The target is a transcriptional repressor from Methanomassiliicoccales.

Target sequence: MNGKATRWTKQLKVIVDTIYESTNPMTADEVYHHAKEKLPNISLGTVYRNLNKLLAEGLISETNNNGVSLFFRHPFPNSTFECSRCHRLTSIPLDLNVLEMSRKIGMKIEKYSLHVVGTCKECESKCT

Starting minibinder sequence: PSARERFMRAFERIREEADERYRRGELTEEQRRIYREARRLYEIPGASPYDIVMLFIDALVDQ

Folding the sequences together gives this model.
């Protein structure tokens, strides 16, 4: 059974690198366009097959946003902002001072994530 | 299983495969160089498992 030993092709590597290097969750179309920069002959079908392989391996995760699949490594390396009005998710470059926090709580922090909820610029402008 | 558990299982499978191929002499000179860097990071406390797994995969990519 070959399900335990993945054959690591250049195509599969390019796709996992694309997702792991991204600061944002990506659609399959976004992955495809980035992958074509390195592999001009790659097909969208190949991108989907490799995304499915990476999901099955557990190397990436998938979420659905308004009927569109988004692919990302787990855990998220960045914080997210959720609009409480329209529920759009945005990746934000907000980091905690992990060393300071570890000292304050007296425990070593191995990882963290932030989920911030508020009102996005679009929804805020509609109110005013 | 959680997404974290699935990732850690994949990580260990990939590391074990890379270790075995290295031990059996099945890696090219370039793949061995990449493998040694992956092993170096693997030995460092706190190194990102995502960085480590990316190198192990790179060592396993068919030349």
């Amino acid at each position: 059974m070959n399900g335990k030993a993945t054959r690591w092709t250049k195509q599969l590597k390019v796709i996992v690198d694309t997702i792991y290097e991204s600061t944002n969750p990506m659609t399959a179309d976004e992955v495809y366009h980035h992958a074509k920069e390195k592999l001009p002959n790659i097909s969208l079908g190949t991108v989907y097959r490799n995304l499915n392989k990476l999901l099955a391996e557990g190397l990436i995760s998938e979420t659905n946003n308004n009927g569109v699949s988004l692919f990302f490594r787990h855990p998220f390396p960045n914080s997210t902002f959720e609009c409480s009005r329209c529920h759009r998710l945005t990746s934000i470059p907000l980091d905690l001072n992990v060393l300071e926090m570890s000292r304050k709580i007296g425990m070593k922090i191995e990882k963290y994530s932030l989920h911030v909820v508020g009102t996005c610029k679009e929804c805020e402008s509609k109110c005013t | 299983p959680s997404a974290r558990e699935r990732f850690m299982r994949a990580f260990e499978r990939i590391r074990e495969e890379a270790d075995e191929r290295y031990r059996r002499g099945e890696l090219t000179e370039e793949q061995r160089r990449i493998y040694r860097e992956a092993r170096r990071l693997y030995e460092i406390p706190g190194a990102s498992p995502y960085d480590i797994v990316m190198l192990f995969i790179d060592a396993l990519v068919d030349q």

Nothing here is measured; every structure and every effect on binding is a computed prediction.

The first candidate alters the binder by D51V and M54R, and its predicted grip on the target stays about as it was. Both positions lie in binder helix 3, where residue 51 makes no lasting target contact in either form. Met54 rests against the target's Val16, Asp17 and Tyr20; arginine gives up Val16 and forms salt bridges with Asp17 and Glu21. Binder Arg13 also loses its hydrogen bond to the backbone of target Glu57, so gains and losses may cancel. The starting design remains the parent sequence, on which candidates are built and against which they are judged.

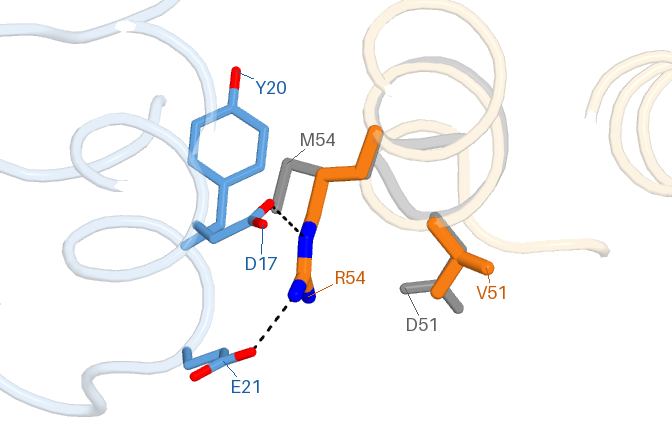
M54R and D51V with target Asp17, Tyr20 and Glu21, showing old side chains in gray, new ones in orange and target residues in blue. Only one of the repeated predictions is pictured each time, with dashes for its possible hydrogen bonds; the discussion ignores those that don't recur across predictions.

The I14Y candidate is predicted to bind about as well as the parent sequence. In binder helix 1, Ile14 lies against the target's Trp8 and Leu59. Tyrosine keeps the Trp8 packing and trades Leu59 for hydrogen bonds to Trp8 and Glu57, apparently an even exchange. The mutation is not kept.

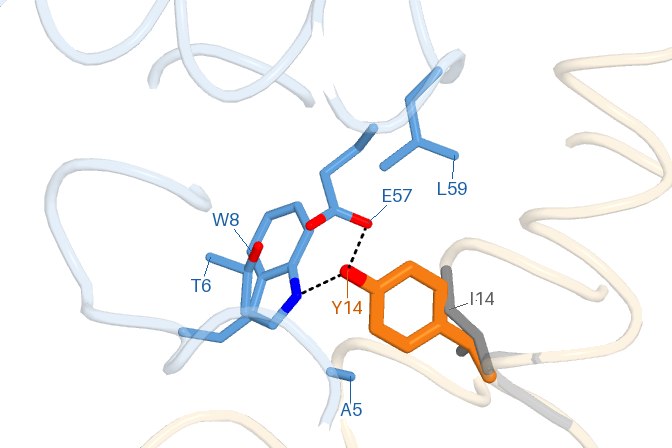
I14Y with target Trp8, Glu57 and Leu59.

For V53P with D58E, the computed verdict is destabilizing for binding. Binder Val53 only grazes the target's Tyr20 and Leu59, and proline makes no lasting contact. Glu58 still meets target Lys13 but lacks the salt bridge that Asp58 makes. Nearby, binder Tyr50 loses its hold on the target's Tyr20, Arg73 and His74 backbone. Proline lacks a backbone amide hydrogen and may distort helix 3, though the two mutations' effects cannot be separated.

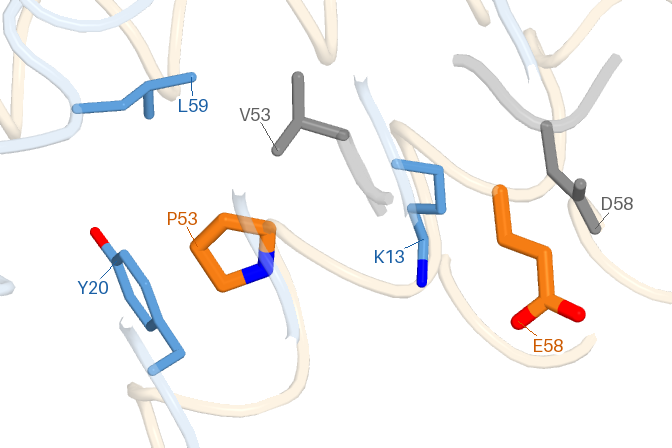
D58E and V53P with target Lys13, Tyr20 and Leu59.

Next come A10L and L60A, and the prediction is sharply reduced binding. In the parent sequence, Ala10 in helix 1 sits against target Leu59, and Leu60 in helix 3 against target Trp8. This candidate cannot be placed reliably on the target, so its contacts are unknown. Crowding at one site and lost hydrophobic surface at the other are both plausible.

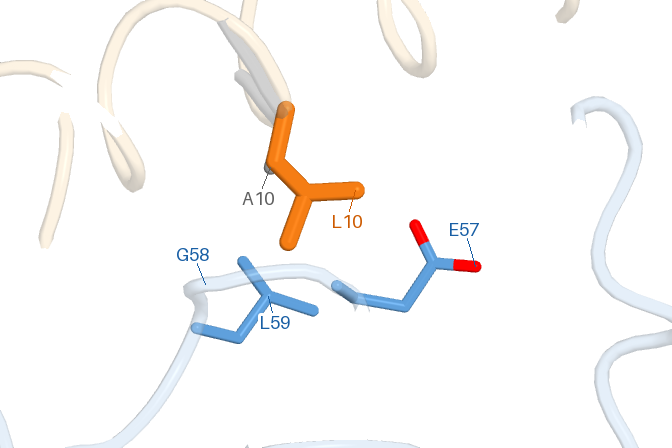
A10L, overlaid on the parent's pose, with target Glu57, Gly58 and Leu59.

Altering the binder by A3V leaves its modelled grip much the same. Near the start of helix 1, alanine and valine both touch target His74, and the extra methyl groups find no new partner.

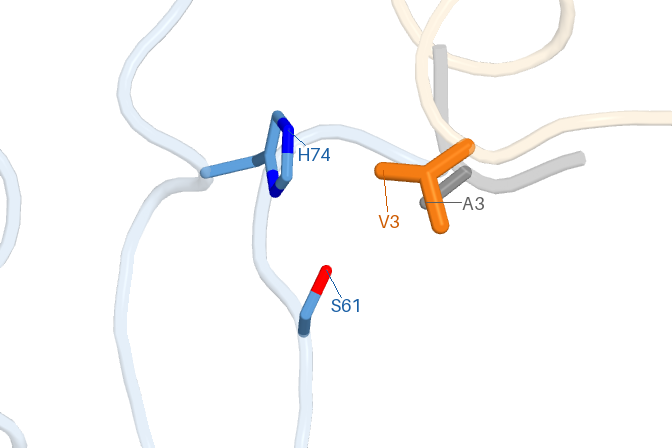
A3V with target Ser61 and His74.

The candidate carrying A10L and M54L is expected to be a worse binder than the parent sequence. Binder Leu10 reaches target Glu57 as well as Leu59, but its helix neighbours lose ground: Ile14 leaves Leu59, and Arg13 loses its hydrogen bond to the Glu57 backbone. Binder Leu54 keeps target Val16 and Tyr20 but drops Asp17. Either mutation could be responsible. Since A10L allows a defined complex here, L60A may have contributed to the earlier, larger loss.

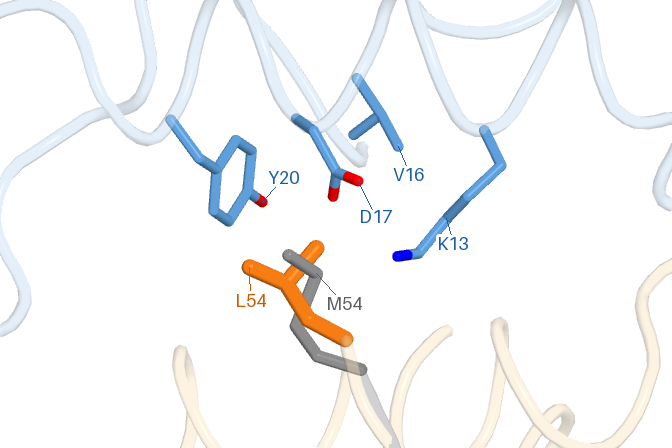
M54L with target Lys13, Val16, Asp17 and Tyr20.

For R6N, the computed verdict is neutral. Arginine and asparagine alike only skim the target's Glu57 and Gly58 from helix 1, which suggests that this position contributes little.

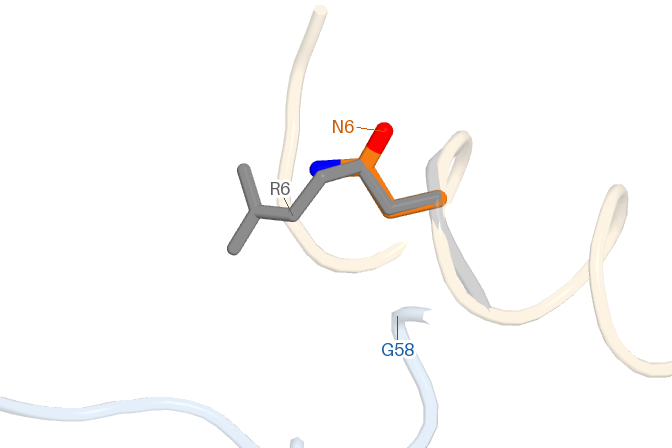
R6N with target Gly58.

With I57D and V61I, the prediction is a large drop in binding. In the parent sequence, Ile57 in helix 3 nestles against target Trp8 and Lys13, and Val61 in the following loop meets target Lys10 and Lys13. No trustworthy arrangement emerges for the candidate. Burying aspartate's charge in place of a hydrophobic side chain is a likely cost, because it must shed water, but the bulkier Ile61 may share the blame.

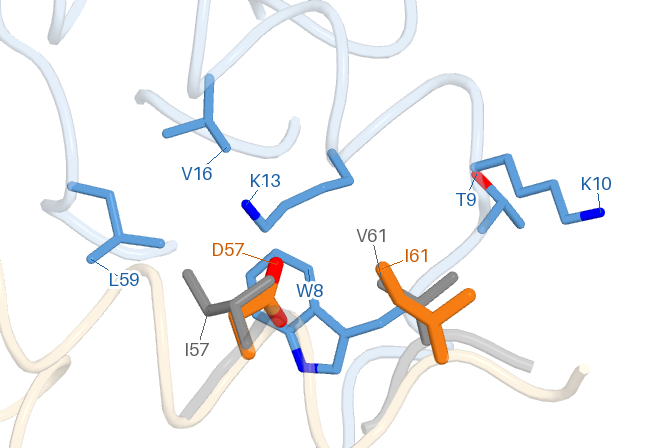
I57D and V61I, overlaid on the parent's pose, with target Trp8, Lys10 and Lys13.

The binder is next altered by V53Y, which greatly loosens its predicted grip. Where valine in helix 3 brushes the target's Tyr20 and Leu59, the new ring presses against Tyr20. That contact does not explain the loss; perhaps the site has too little room for so large a side chain.

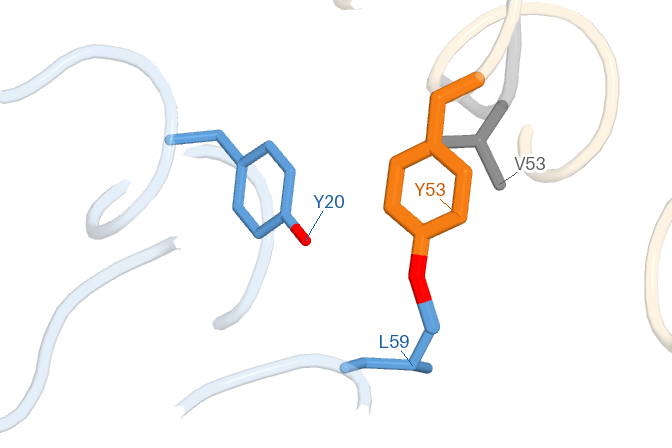
V53Y with target Tyr20 and Leu59.

The V61N and D62E candidate is modelled as a weaker binder than the parent sequence. In the binder's terminal loop, Asn61 makes only glancing contact where valine leans on target Lys10 and Lys13. Glu62 preserves the backbone-to-backbone hydrogen bond with target Trp8 and adds a salt bridge to target Arg7. The lost nonpolar packing may outweigh that new charge pair.

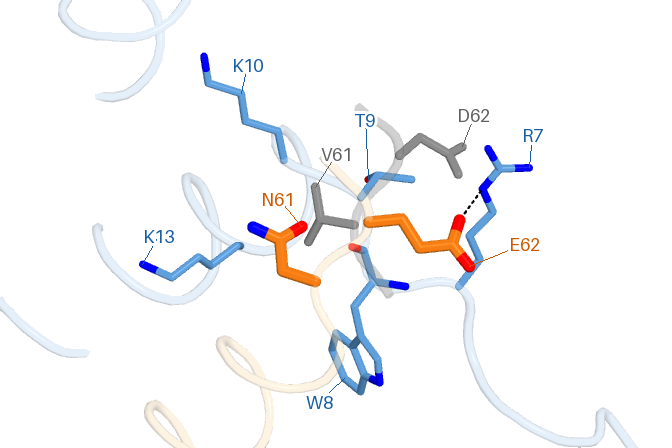
V61N and D62E with target Arg7, Trp8, Lys10 and Lys13.

For M54Q, the computed verdict is stabilizing for binding, and this candidate becomes the parent sequence. Like methionine, glutamine lies against target Tyr20, but it lets go of Val16 and hydrogen bonds to Asp17. A neutral amide seems to suit this partly aromatic, partly acidic patch. Leucine cannot make that bond, and arginine may pay more to shed water, although both were tried only alongside other mutations.

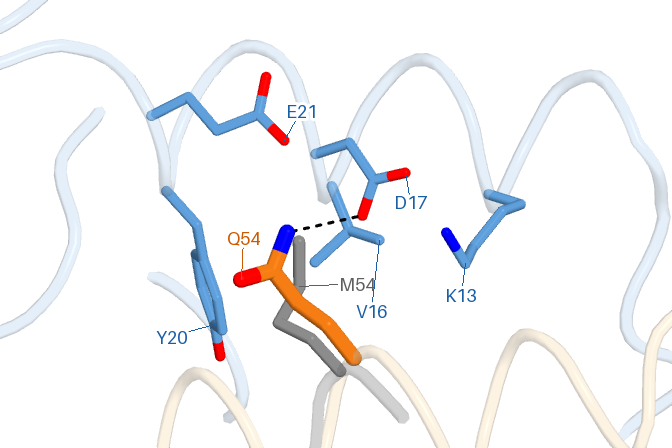
M54Q with target Val16, Asp17, Tyr20 and Glu21.

On the new parent sequence, V61A is predicted to do little to binding and is not carried forward. Alanine loses target Lys10 but keeps Lys13, while binder Asp62 picks up target Thr9. Set beside the asparagine candidate, this hints that a small nonpolar contact with Lys13 is enough here.

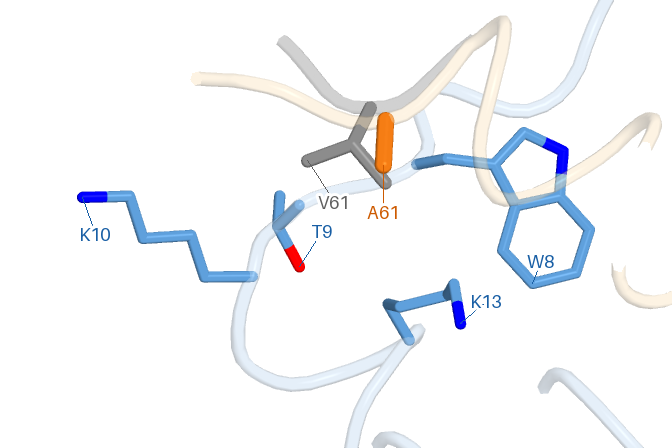
V61A with target Thr9, Lys10 and Lys13.

Changing the binder by I14K loosens its computed grip severely. Lysine still touches target Trp8 but abandons Leu59, and it forms a salt bridge with target Glu57 while binder Arg13 loses its own. One charge pair thus merely replaces another. Since tyrosine also gives up Leu59 without harm, the likelier problem is a charge at a largely hydrophobic site.

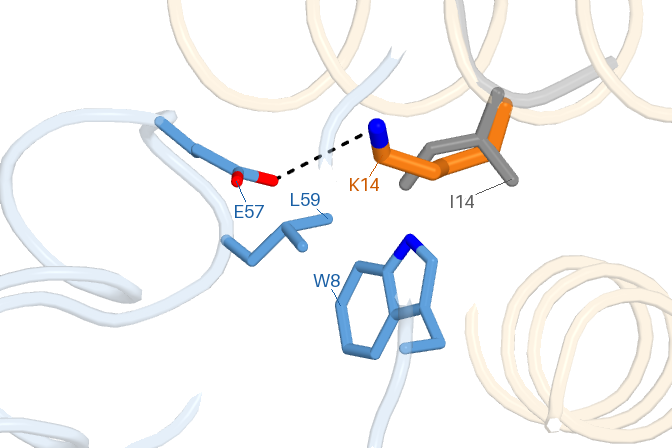
I14K with target Trp8, Glu57 and Leu59.

The A3M candidate is expected to be about as good a binder as the parent sequence. Methionine loses alanine's contact with target His74 and only brushes Ser61 and Phe72. The binder shifts on the target, and its Tyr50 comes to rest against His74, which may compensate.

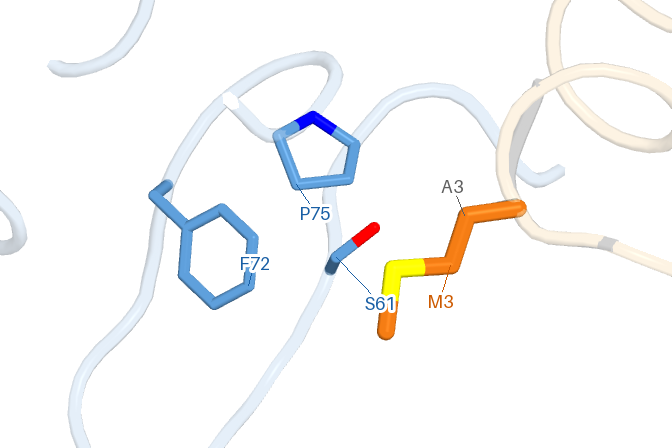
A3M with target Ser61, Phe72 and Pro75.

For A3L with D58F, the predicted verdict is destabilizing for binding. Leu3 keeps the contact with target His74, and Phe58 lies along target Lys13 but cannot form aspartate's salt bridge. New contacts from binder Arg4, Pro49 and Tyr50 to target Phe76 do not make up the difference. Given the tolerance of position 3 so far, the missing salt bridge is the likelier cause, though neither mutation is tested alone.

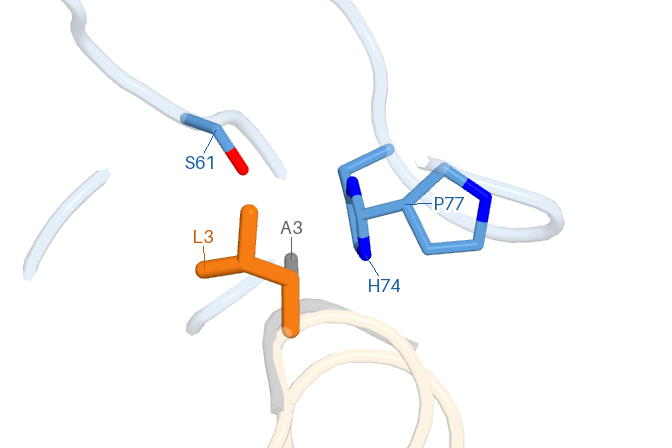
A3L with target Ser61, His74 and Pro77.

Turning to A3I, the prediction is essentially unchanged binding. Isoleucine meets target His74 as alanine does, and binder Arg4, Pro49 and Tyr50 again reach target Phe76. More contact evidently need not mean a better design.

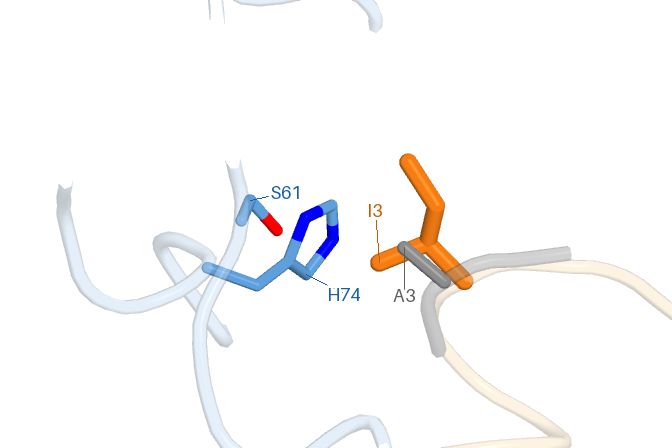
A3I with target Ser61 and His74.

The binder is altered by R4K, and its modelled grip holds about steady. Both side chains are long and positively charged, and both rest on target His74 from helix 1, so the swap seems to preserve what matters. The parent sequence keeps Arg4.

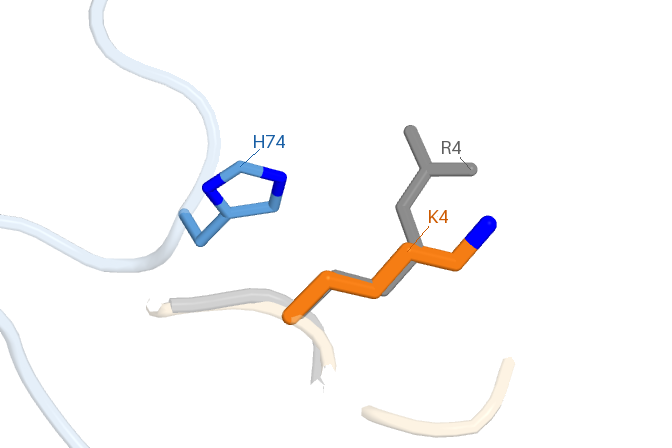
R4K with target His74.

The candidate with R13I and D62E is predicted to be a better binder than the parent sequence, and both mutations are kept. In helix 1, Ile13 gives up arginine's salt bridge and hydrogen bond to target Glu57 and has no lasting target contact. In the current parent, Asp62 already pairs with target Arg7 and bonds to the Trp8 backbone; the longer Glu62 keeps both interactions and also lies along Arg7. Binder Pro49 and Tyr50 gain target Phe76, though that brought no benefit with A3I. The closer fit to Arg7 may help, but the contacts do not explain what Ile13 contributes, and neither mutation can be credited alone.

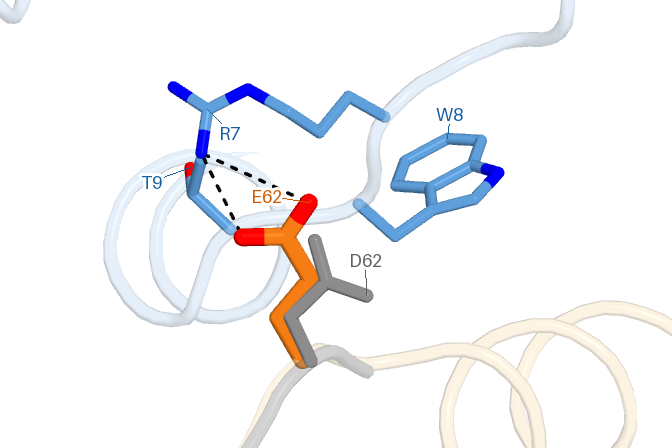
D62E with target Arg7, Trp8 and Thr9.

The best design overall carries R13I, M54Q and D62E. It is predicted to bind far better than the starting design, and its interface is modelled with confidence.

Final sequence: PSARERFMRAFEIIREEADERYRRGELTEEQRRIYREARRLYEIPGASPYDIVQLFIDALVEQ

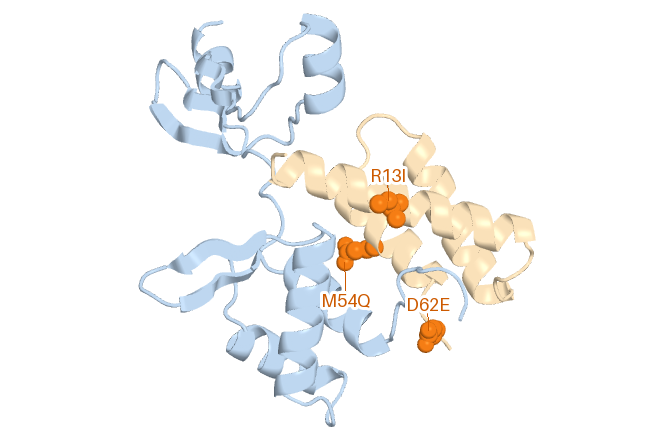
The final complex, with the target in pale blue, the binder in pale orange and the side chains from R13I, M54Q and D62E as orange spheres.

The predictions favor a binder that covers the target's Trp8 and Leu59 with hydrophobic side chains, here Phe7, Ala10 and Ile14 from helix 1 and Ile57 and Leu60 from helix 3. Tyrosine is also tolerated at position 14. Beside this patch, binder Tyr50 lies against the target's Tyr20, Arg73 and Phe76 and hydrogen bonds to the His74 backbone. Phe7 and Tyr50 are never mutated, so their importance is inferred from contacts alone.

Around that core, the favored residues match the target's charged groups. At binder position 54 this means glutamine, which in the final model hydrogen bonds to target Asp17 and Glu21. Position 58 is best left as aspartate, paired with target Lys13, and position 61 as a small nonpolar residue against the same lysine. An acidic residue at 62 engages target Arg7 while its backbone bonds to Trp8, with glutamate favored in combination with Ile13. Binder positions 3, 4 and 6 accept the single mutations tried without predicted gain.

The predictions argue most directly against lysine at binder position 14 and a bulky ring at 53. Less certainly, because the evidence comes from paired mutations, they disfavor a charge at 57, proline at 53, a larger residue at 10, a smaller one at 60, a polar one at 61, and any change at 58 that breaks the salt bridge to target Lys13.